# Side-chain replacements at a nanobody interface

The target is an Lrp/AsnC family transcriptional regulator from Alphaproteobacteria.

Target sequence: MIKGIIEGYSLRLTPSYSENQVQAHLLVTLGPKYTASVQSLLRRIPEVRTIYSVSGNFDMIVMVEACSIKRLDAVIDEVGALDGVERTLSSLFLSTRLNR

Starting nanobody, numbered sequentially rather than by an antibody scheme: QVQLVESGGGLVQAGGSLRLSCAASGSISSVYMYGWYRQAPGKERELVAAIRAEDDSTYYADSVKGRFTISRDNAKNTVYLQMNSLKPEDTAVYYCAAKLDRSYGKYWGQGTQVTVSS

Predicted complex (target, then binder):
Amino acid sequence: MIKGIIEGYSLRLTPSYSENQVQAHLLVTLGPKYTASVQSLLRRIPEVRTIYSVSGNFDMIVMVEACSIKRLDAVIDEVGALDGVERTLSSLFLSTRLNR
Amino acid sequence: QVQLVESGGGLVQAGGSLRLSCAASGSISSVYMYGWYRQAPGKERELVAAIRAEDDSTYYADSVKGRFTISRDNAKNTVYLQMNSLKPEDTAVYYCAAKLDRSYGKYWGQGTQVTVSS
Repeated sequence: MIKGIIEGYSLRLTPSYSENQVQAHLLVTLGPKYTASVQSLLRRIPEVRTIYSVSGNFDMIVMVEACSIKRLDAVIDEVGALDGVERTLSSLFLSTRLNR
Repeated sequence: QVQLVESGGGLVQAGGSLRLSCAASGSISSVYMYGWYRQAPGKERELVAAIRAEDDSTYYADSVKGRFTISRDNAKNTVYLQMNSLKPEDTAVYYCAAKLDRSYGKYWGQGTQVTVSS
């Protein structure tokens, strides 16, 4: 009997499946009082996976995943076109160097 | 610097059609995206449709999908919004905007009023 030491079960995706997705983060600056409206619109975009509210020079970090660079590019443009989005700065993820 | 001049707004009955035009001038060879936005009384301005200059790929808000079409005529440096099956809730000031850079803001036109009567 295994008691207290079973960590549970998790699905581990193969490296090739995970590497078929392209990922980026977008640093987003919003116009005054646009936070709620932009967040609502972002939630409707399937490739938007995570939204962080942040402090400093940007208002949000938006994490996106897409099936291709072409699709990722279109998503970035869609976000930038939303009313209330004043600035975006995107970075494509290349590889994970450390994961604790 | 980009100048945008909208035209084609007016009064139309529900179910009718209008075509808005946005004439672009100035440093337009570097424009990467054009968009149509609208602001109804007492509401926030919203993106209606956008078109990417490089490949003419388009985006539409759900509320207008299937009824509105954005297009460009590069020879005339003009962006169009064909609005069909108009509804009273489409009543708004419509603005054309242009982005020269993916990262930074938009140049705006003056707006044109569209009024849809029931």

All structures and effects on binding described here are computed, and none has been tested experimentally.

## CDR3 and the target strand

Trial 1 combines K99E, S103L and Y104R in the nanobody's CDR3 and underperforms the starting design in silico. Originally, S103 hydrogen-bonds to the backbone of target T88, while K99 grazes target G80 and Y104 grazes target E86 and R87. The variant has no reliable placement. Losing the serine hydroxyl or adding an acid near an acidic surface could be responsible.

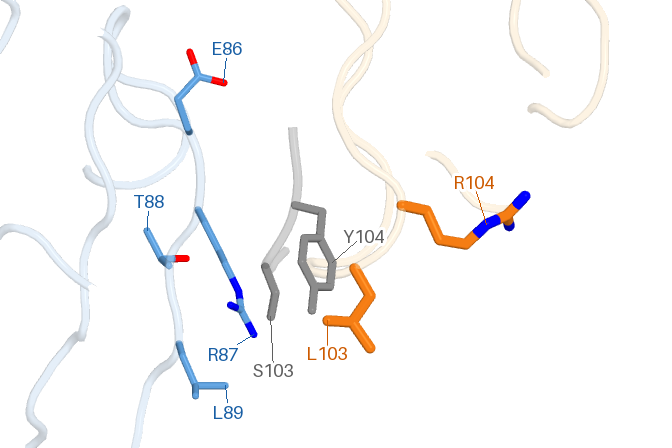
S103L and Y104R overlaid on the starting pose near target E86 to L89, with old side chains gray, new ones orange and target residues blue. In every panel, a dashed line is a polar contact in that particular model; the discussion ignores those that don't recur across predictions.

Trial 2 makes the single replacement G105F, which is predicted to impair binding. G105 forms a backbone hydrogen bond with target E86, and the variant's pose is uncertain. A phenyl ring may not fit where the two backbones approach so closely.

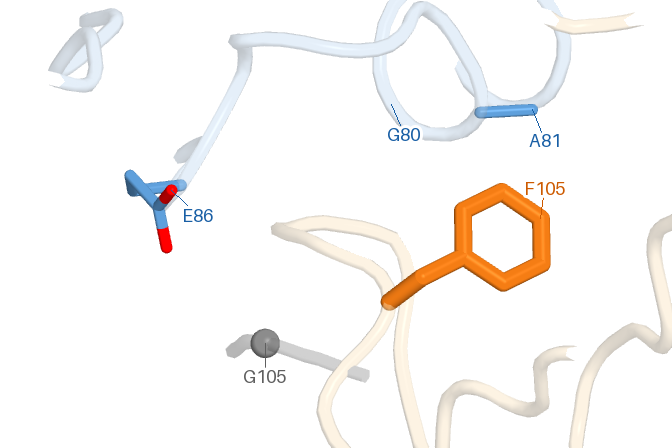
G105F overlaid on the starting pose beside target G80, A81 and E86.

## The loops around the acidic helix

With Y32Q, Y59W, S103N and Y104K in trial 3, predicted binding is reduced. In the current lead, still the starting design, Y32 of CDR1 packs against and hydrogen-bonds to target D77, and Y59 of CDR2 rests on target E78. Changes facing both helix and strand leave no dependable pose, so their effects cannot be separated.

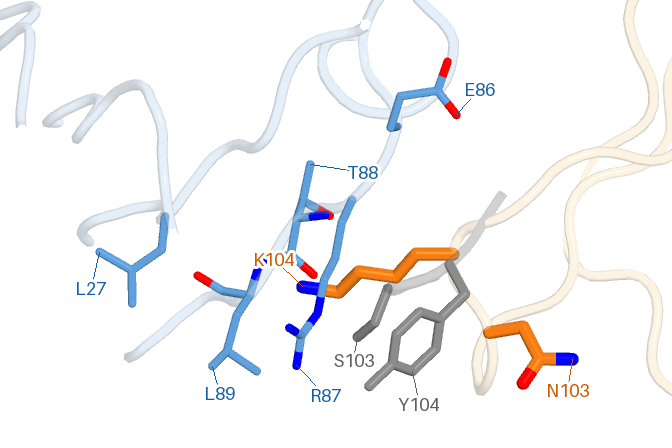
S103N and Y104K overlaid on the starting pose near target L27 and E86 to L89.

Trial 4 introduces R52H, Y59L and G105D and is inferior by the score. R52 in CDR2 forms salt bridges with target D73 and D77, which a shorter, mostly neutral histidine is unlikely to maintain. Aspartate at 105 might also repel target E86, although the new contacts are unresolved.

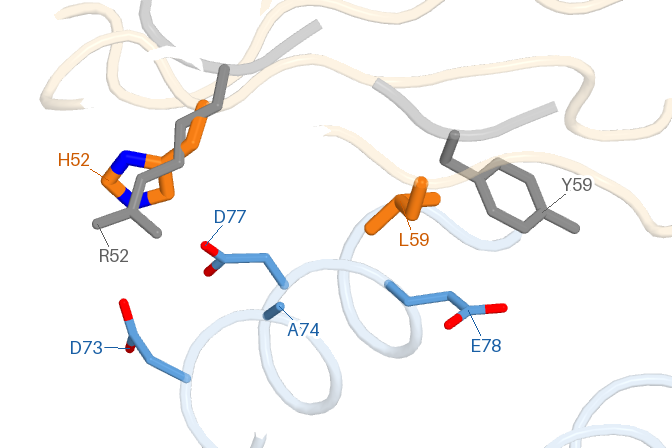
R52H and Y59L with target D73, A74, D77 and E78.

Y32W, Y59W and G105I, tested in trial 5, underperform in silico. All three add bulk, at positions that contact target D77, E78 and E86 respectively, and no convincing complex emerges. Crowding is plausible, and trial 2 suggests that losing the glycine could suffice.

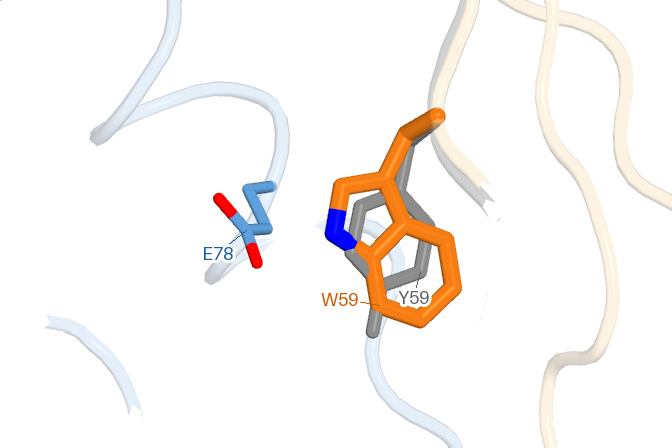
Y59W overlaid on the starting pose beside target E78.

Trial 6 tests R102K in CDR3, and predicted binding is reduced. R102 pairs with target D73 and D77, lies against target I76 and hydrogen-bonds through its backbone to target T88. Lysine keeps the charge, yet the variant cannot be placed reliably. Arginine's longer reach and forked guanidinium group probably help it engage both acids at once.

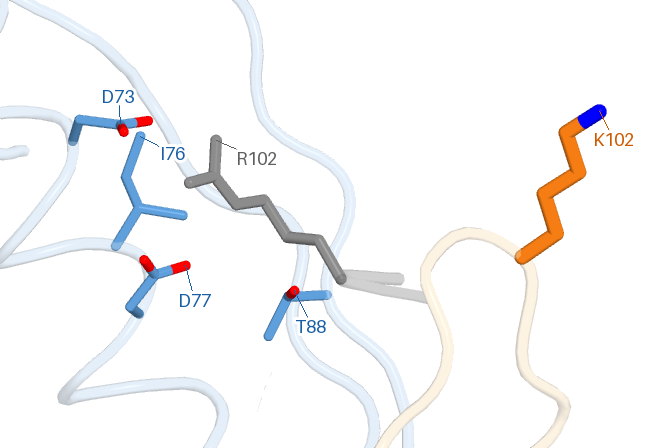
R102K overlaid on the starting pose among target D73, I76, D77 and T88.

## CDR3 and CDR1 at the end of the helix

Trial 7 brings together S103D, Y104Q and K106P, a combination predicted to impair binding. K106 hydrogen-bonds to the backbone of target G80 and V85 and covers target A81. Proline cannot donate those bonds and restricts the loop's shape. It is a likely culprit, but the pose is uncertain and two other residues change with it.

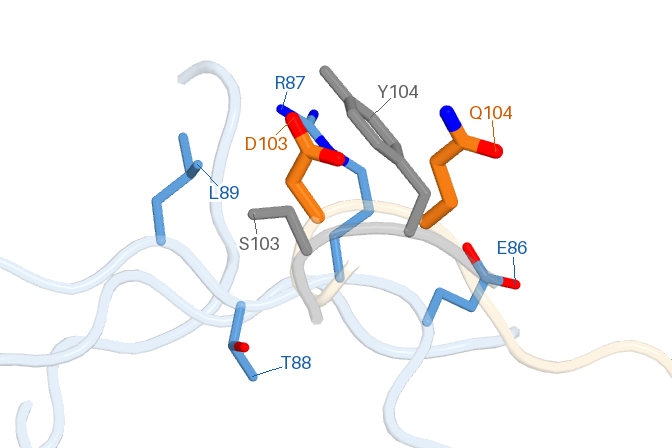
S103D and Y104Q beside target E86 to L89.

In trial 8, M33L outperforms the starting design in silico and becomes the current lead. Methionine lies against target D77, whereas leucine meets target A81, a small nonpolar partner that may suit it better. Elsewhere, R52 gains packing with target A74, and K99 and R102 gain hydrogen bonds to the backbone of target E86 and D73 respectively. In exchange, Y32 loses its bond to target D77, and R102 and S103 each lose one to target T88. One replacement can thus shift contacts across all three loops.

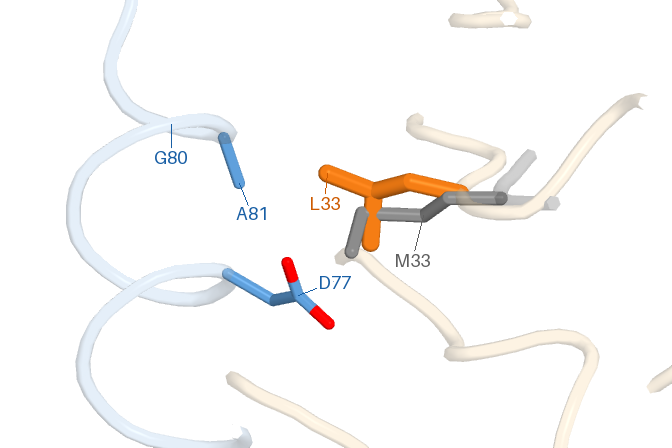
M33L with target D77, G80 and A81.

Trial 9 applies Y32K, A50L, R52E and Y104G, and predicted binding is greatly reduced. In the current lead, Y32 and R52 both engage target D77, and A50 just reaches target A81. The variant lacks a credible pose. Glutamate at 52 would turn a salt bridge into repulsion, while leucine at 50 may crowd the helix.

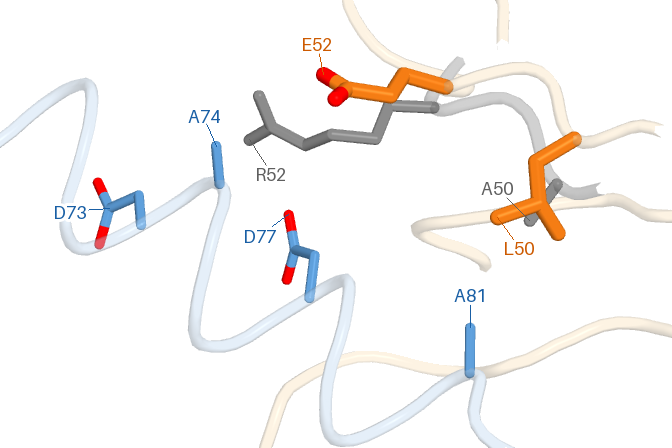
R52E and A50L with target D73, A74, D77 and A81.

## The rim along the strand

Trial 10 isolates Y104Q, which is superior by the score and is carried forward. Tyrosine only brushes target E86, and glutamine brushes target E86 and R87. A flexible polar group may suit this charged rim, but such faint contacts explain little. The result suggests that S103D or K106P caused the loss in trial 7, although the background differs.

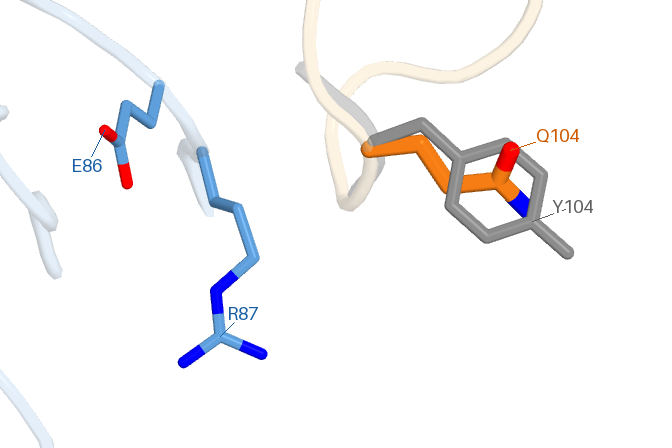
Y104Q beside target E86 and R87.

Trial 11 adds I28T, V31I, D55S and S103E. Predicted binding is improved, and all four enter the current lead. S103 by now only skims target R87 and T88, whereas E103 makes a backbone hydrogen bond to target R87 and packs against target L89. Positions 28 and 31 have no lasting contact before or after, and position 55 loses a faint one with target K70.

Meanwhile, L33 gains packing with target D77, and the nanobody's E54 no longer sits close to target D73. Better strand contact and less repulsion between acids could both contribute.

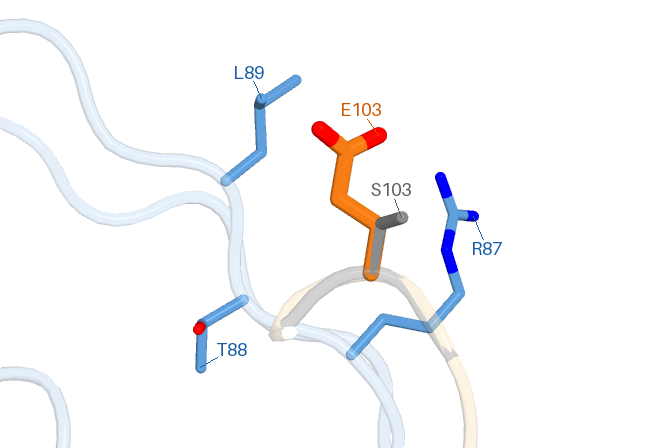
S103E with target R87, T88 and L89.

## The helix-facing surface and its surroundings

Trial 12, comprising L33I, R52I, Y59V and G105R, is far inferior by the score. The first three put branched hydrocarbons at positions that contact target A74, D77, E78 and A81, removing the charge that R52 pairs with target D77. The fourth puts a long side chain beside target E86. With no trustworthy pose, both a lost salt bridge and crowding remain possible causes.

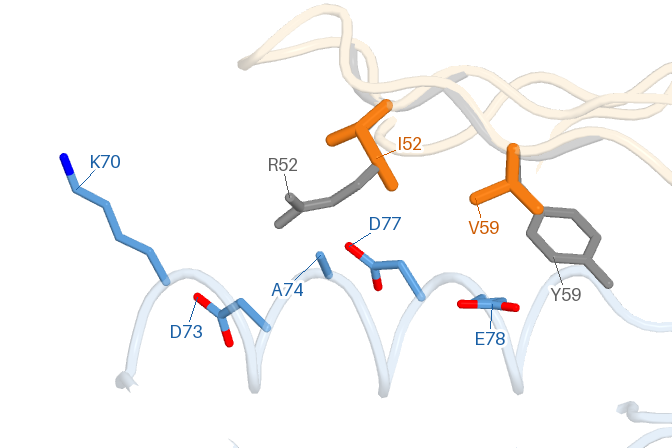
R52I and Y59V overlaid on the current lead's pose near target D73, A74, D77 and E78.

The reversion L33M in trial 13 underperforms in silico, so leucine stays. Both residues pack against target D77 and A81, and Y32 even regains its hydrogen bond to target D77. The contacts do not explain the result, but it agrees with trial 8.

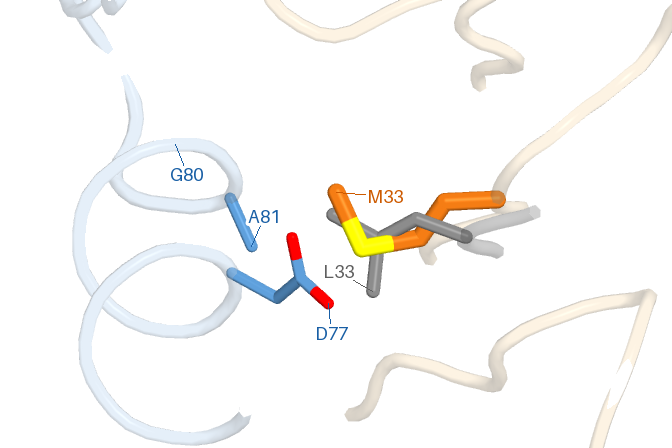
L33M with target D77, G80 and A81.

Trial 14 makes T28I, E54D and D101S, which are predicted to improve binding and are retained. None of these positions contacts the target steadily, before or after. Y32 recovers its hydrogen bond to target D77, while L33 loses packing with that residue and R52 with target A74 and D77. The benefit may be indirect: D101S, for example, removes a negative charge next to R102.

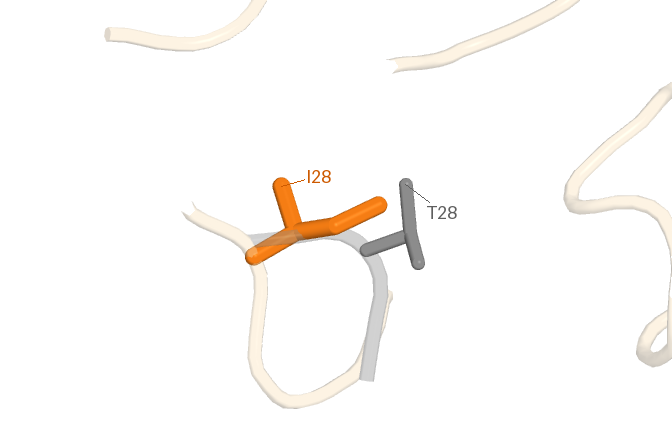
T28I, with the previous nanobody overlaid on the new pose and no target residue close enough to draw.

For R52T, Y59I and Q104R in trial 15, predicted binding is sharply reduced. The current lead bridges target D73 and D77 with R52, rests Y59 on target E78 and lightly touches the strand with Q104. The variant's placement is unclear, but threonine cannot make salt bridges, and an arginine at the rim apparently does not compensate.

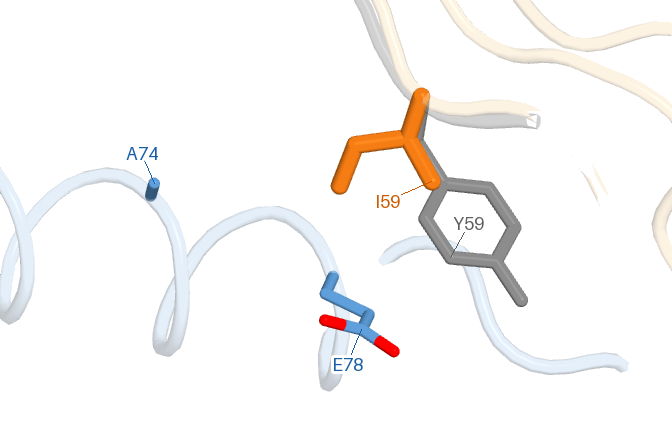
Y59I overlaid on the current lead's pose near target A74 and E78.

Trial 16 combines Y32L, K99Y, E103S and G105A and underperforms by a wide margin in silico. No dependable pose results. The replacements remove the groups through which Y32 and K99 hydrogen-bond to target D77 and E86, shorten the side chain lying against target L89, and add a methyl beside the strand. Any of these could matter.

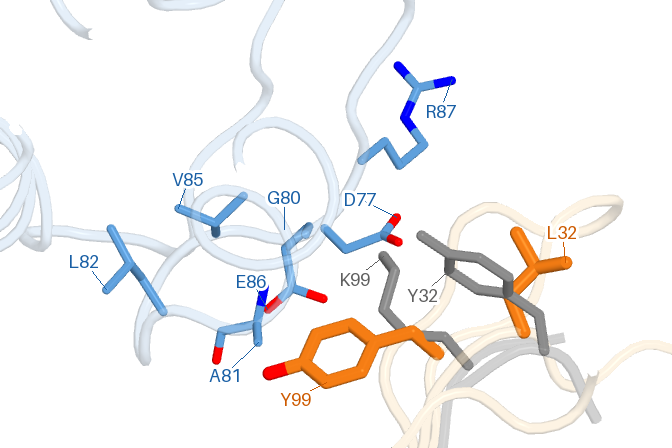
K99Y and Y32L overlaid on the current lead's pose near target D77, G80, A81 and E86.

## The whole interface

The best design comes from trial 14 and is far superior to the start by the score. It carries V31I, M33L, E54D, D55S, D101S, S103E and Y104Q, and its interface is predicted with confidence.

Final nanobody: QVQLVESGGGLVQAGGSLRLSCAASGSISSIYLYGWYRQAPGKERELVAAIRADSDSTYYADSVKGRFTISRDNAKNTVYLQMNSLKPEDTAVYYCAAKLSREQGKYWGQGTQVTVSS

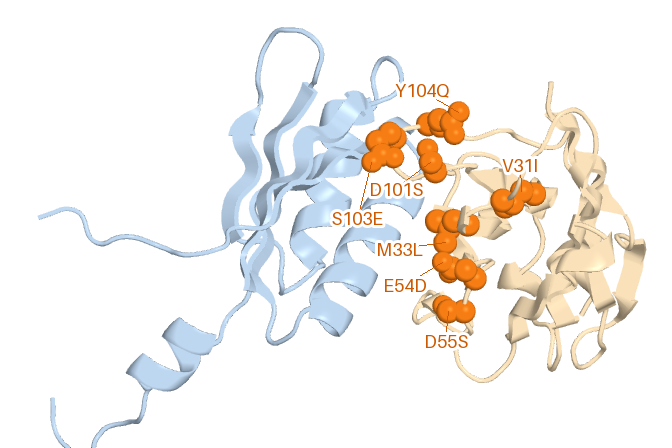
The final complex, with the target pale blue, the nanobody pale orange and side chains that differ from the start as orange spheres.

On the acidic helix, the predictions favor arginines at nanobody positions 52 and 102 facing target D73 and D77, with lysine an inadequate substitute at 102. They prefer leucine to methionine at 33, against target A81. Tyrosines at 32 and 59 cover target D77 and E78, although neither they nor R52 are ever replaced alone.

Toward the strand, the favored design uses K99 and K106 to hydrogen-bond to the target backbone, with glutamate at 103 reaching target L89, glutamine at 104 and glycine at 105. The framework, never varied here, contributes Y37 and L47 against target A81 and a salt bridge from R45 to target D83.

The predictions argue against adding bulk at 105 and against combinations that remove R52 or either backbone-binding lysine. They favor keeping these positive anchors while adjusting the packing and peripheral residues around them.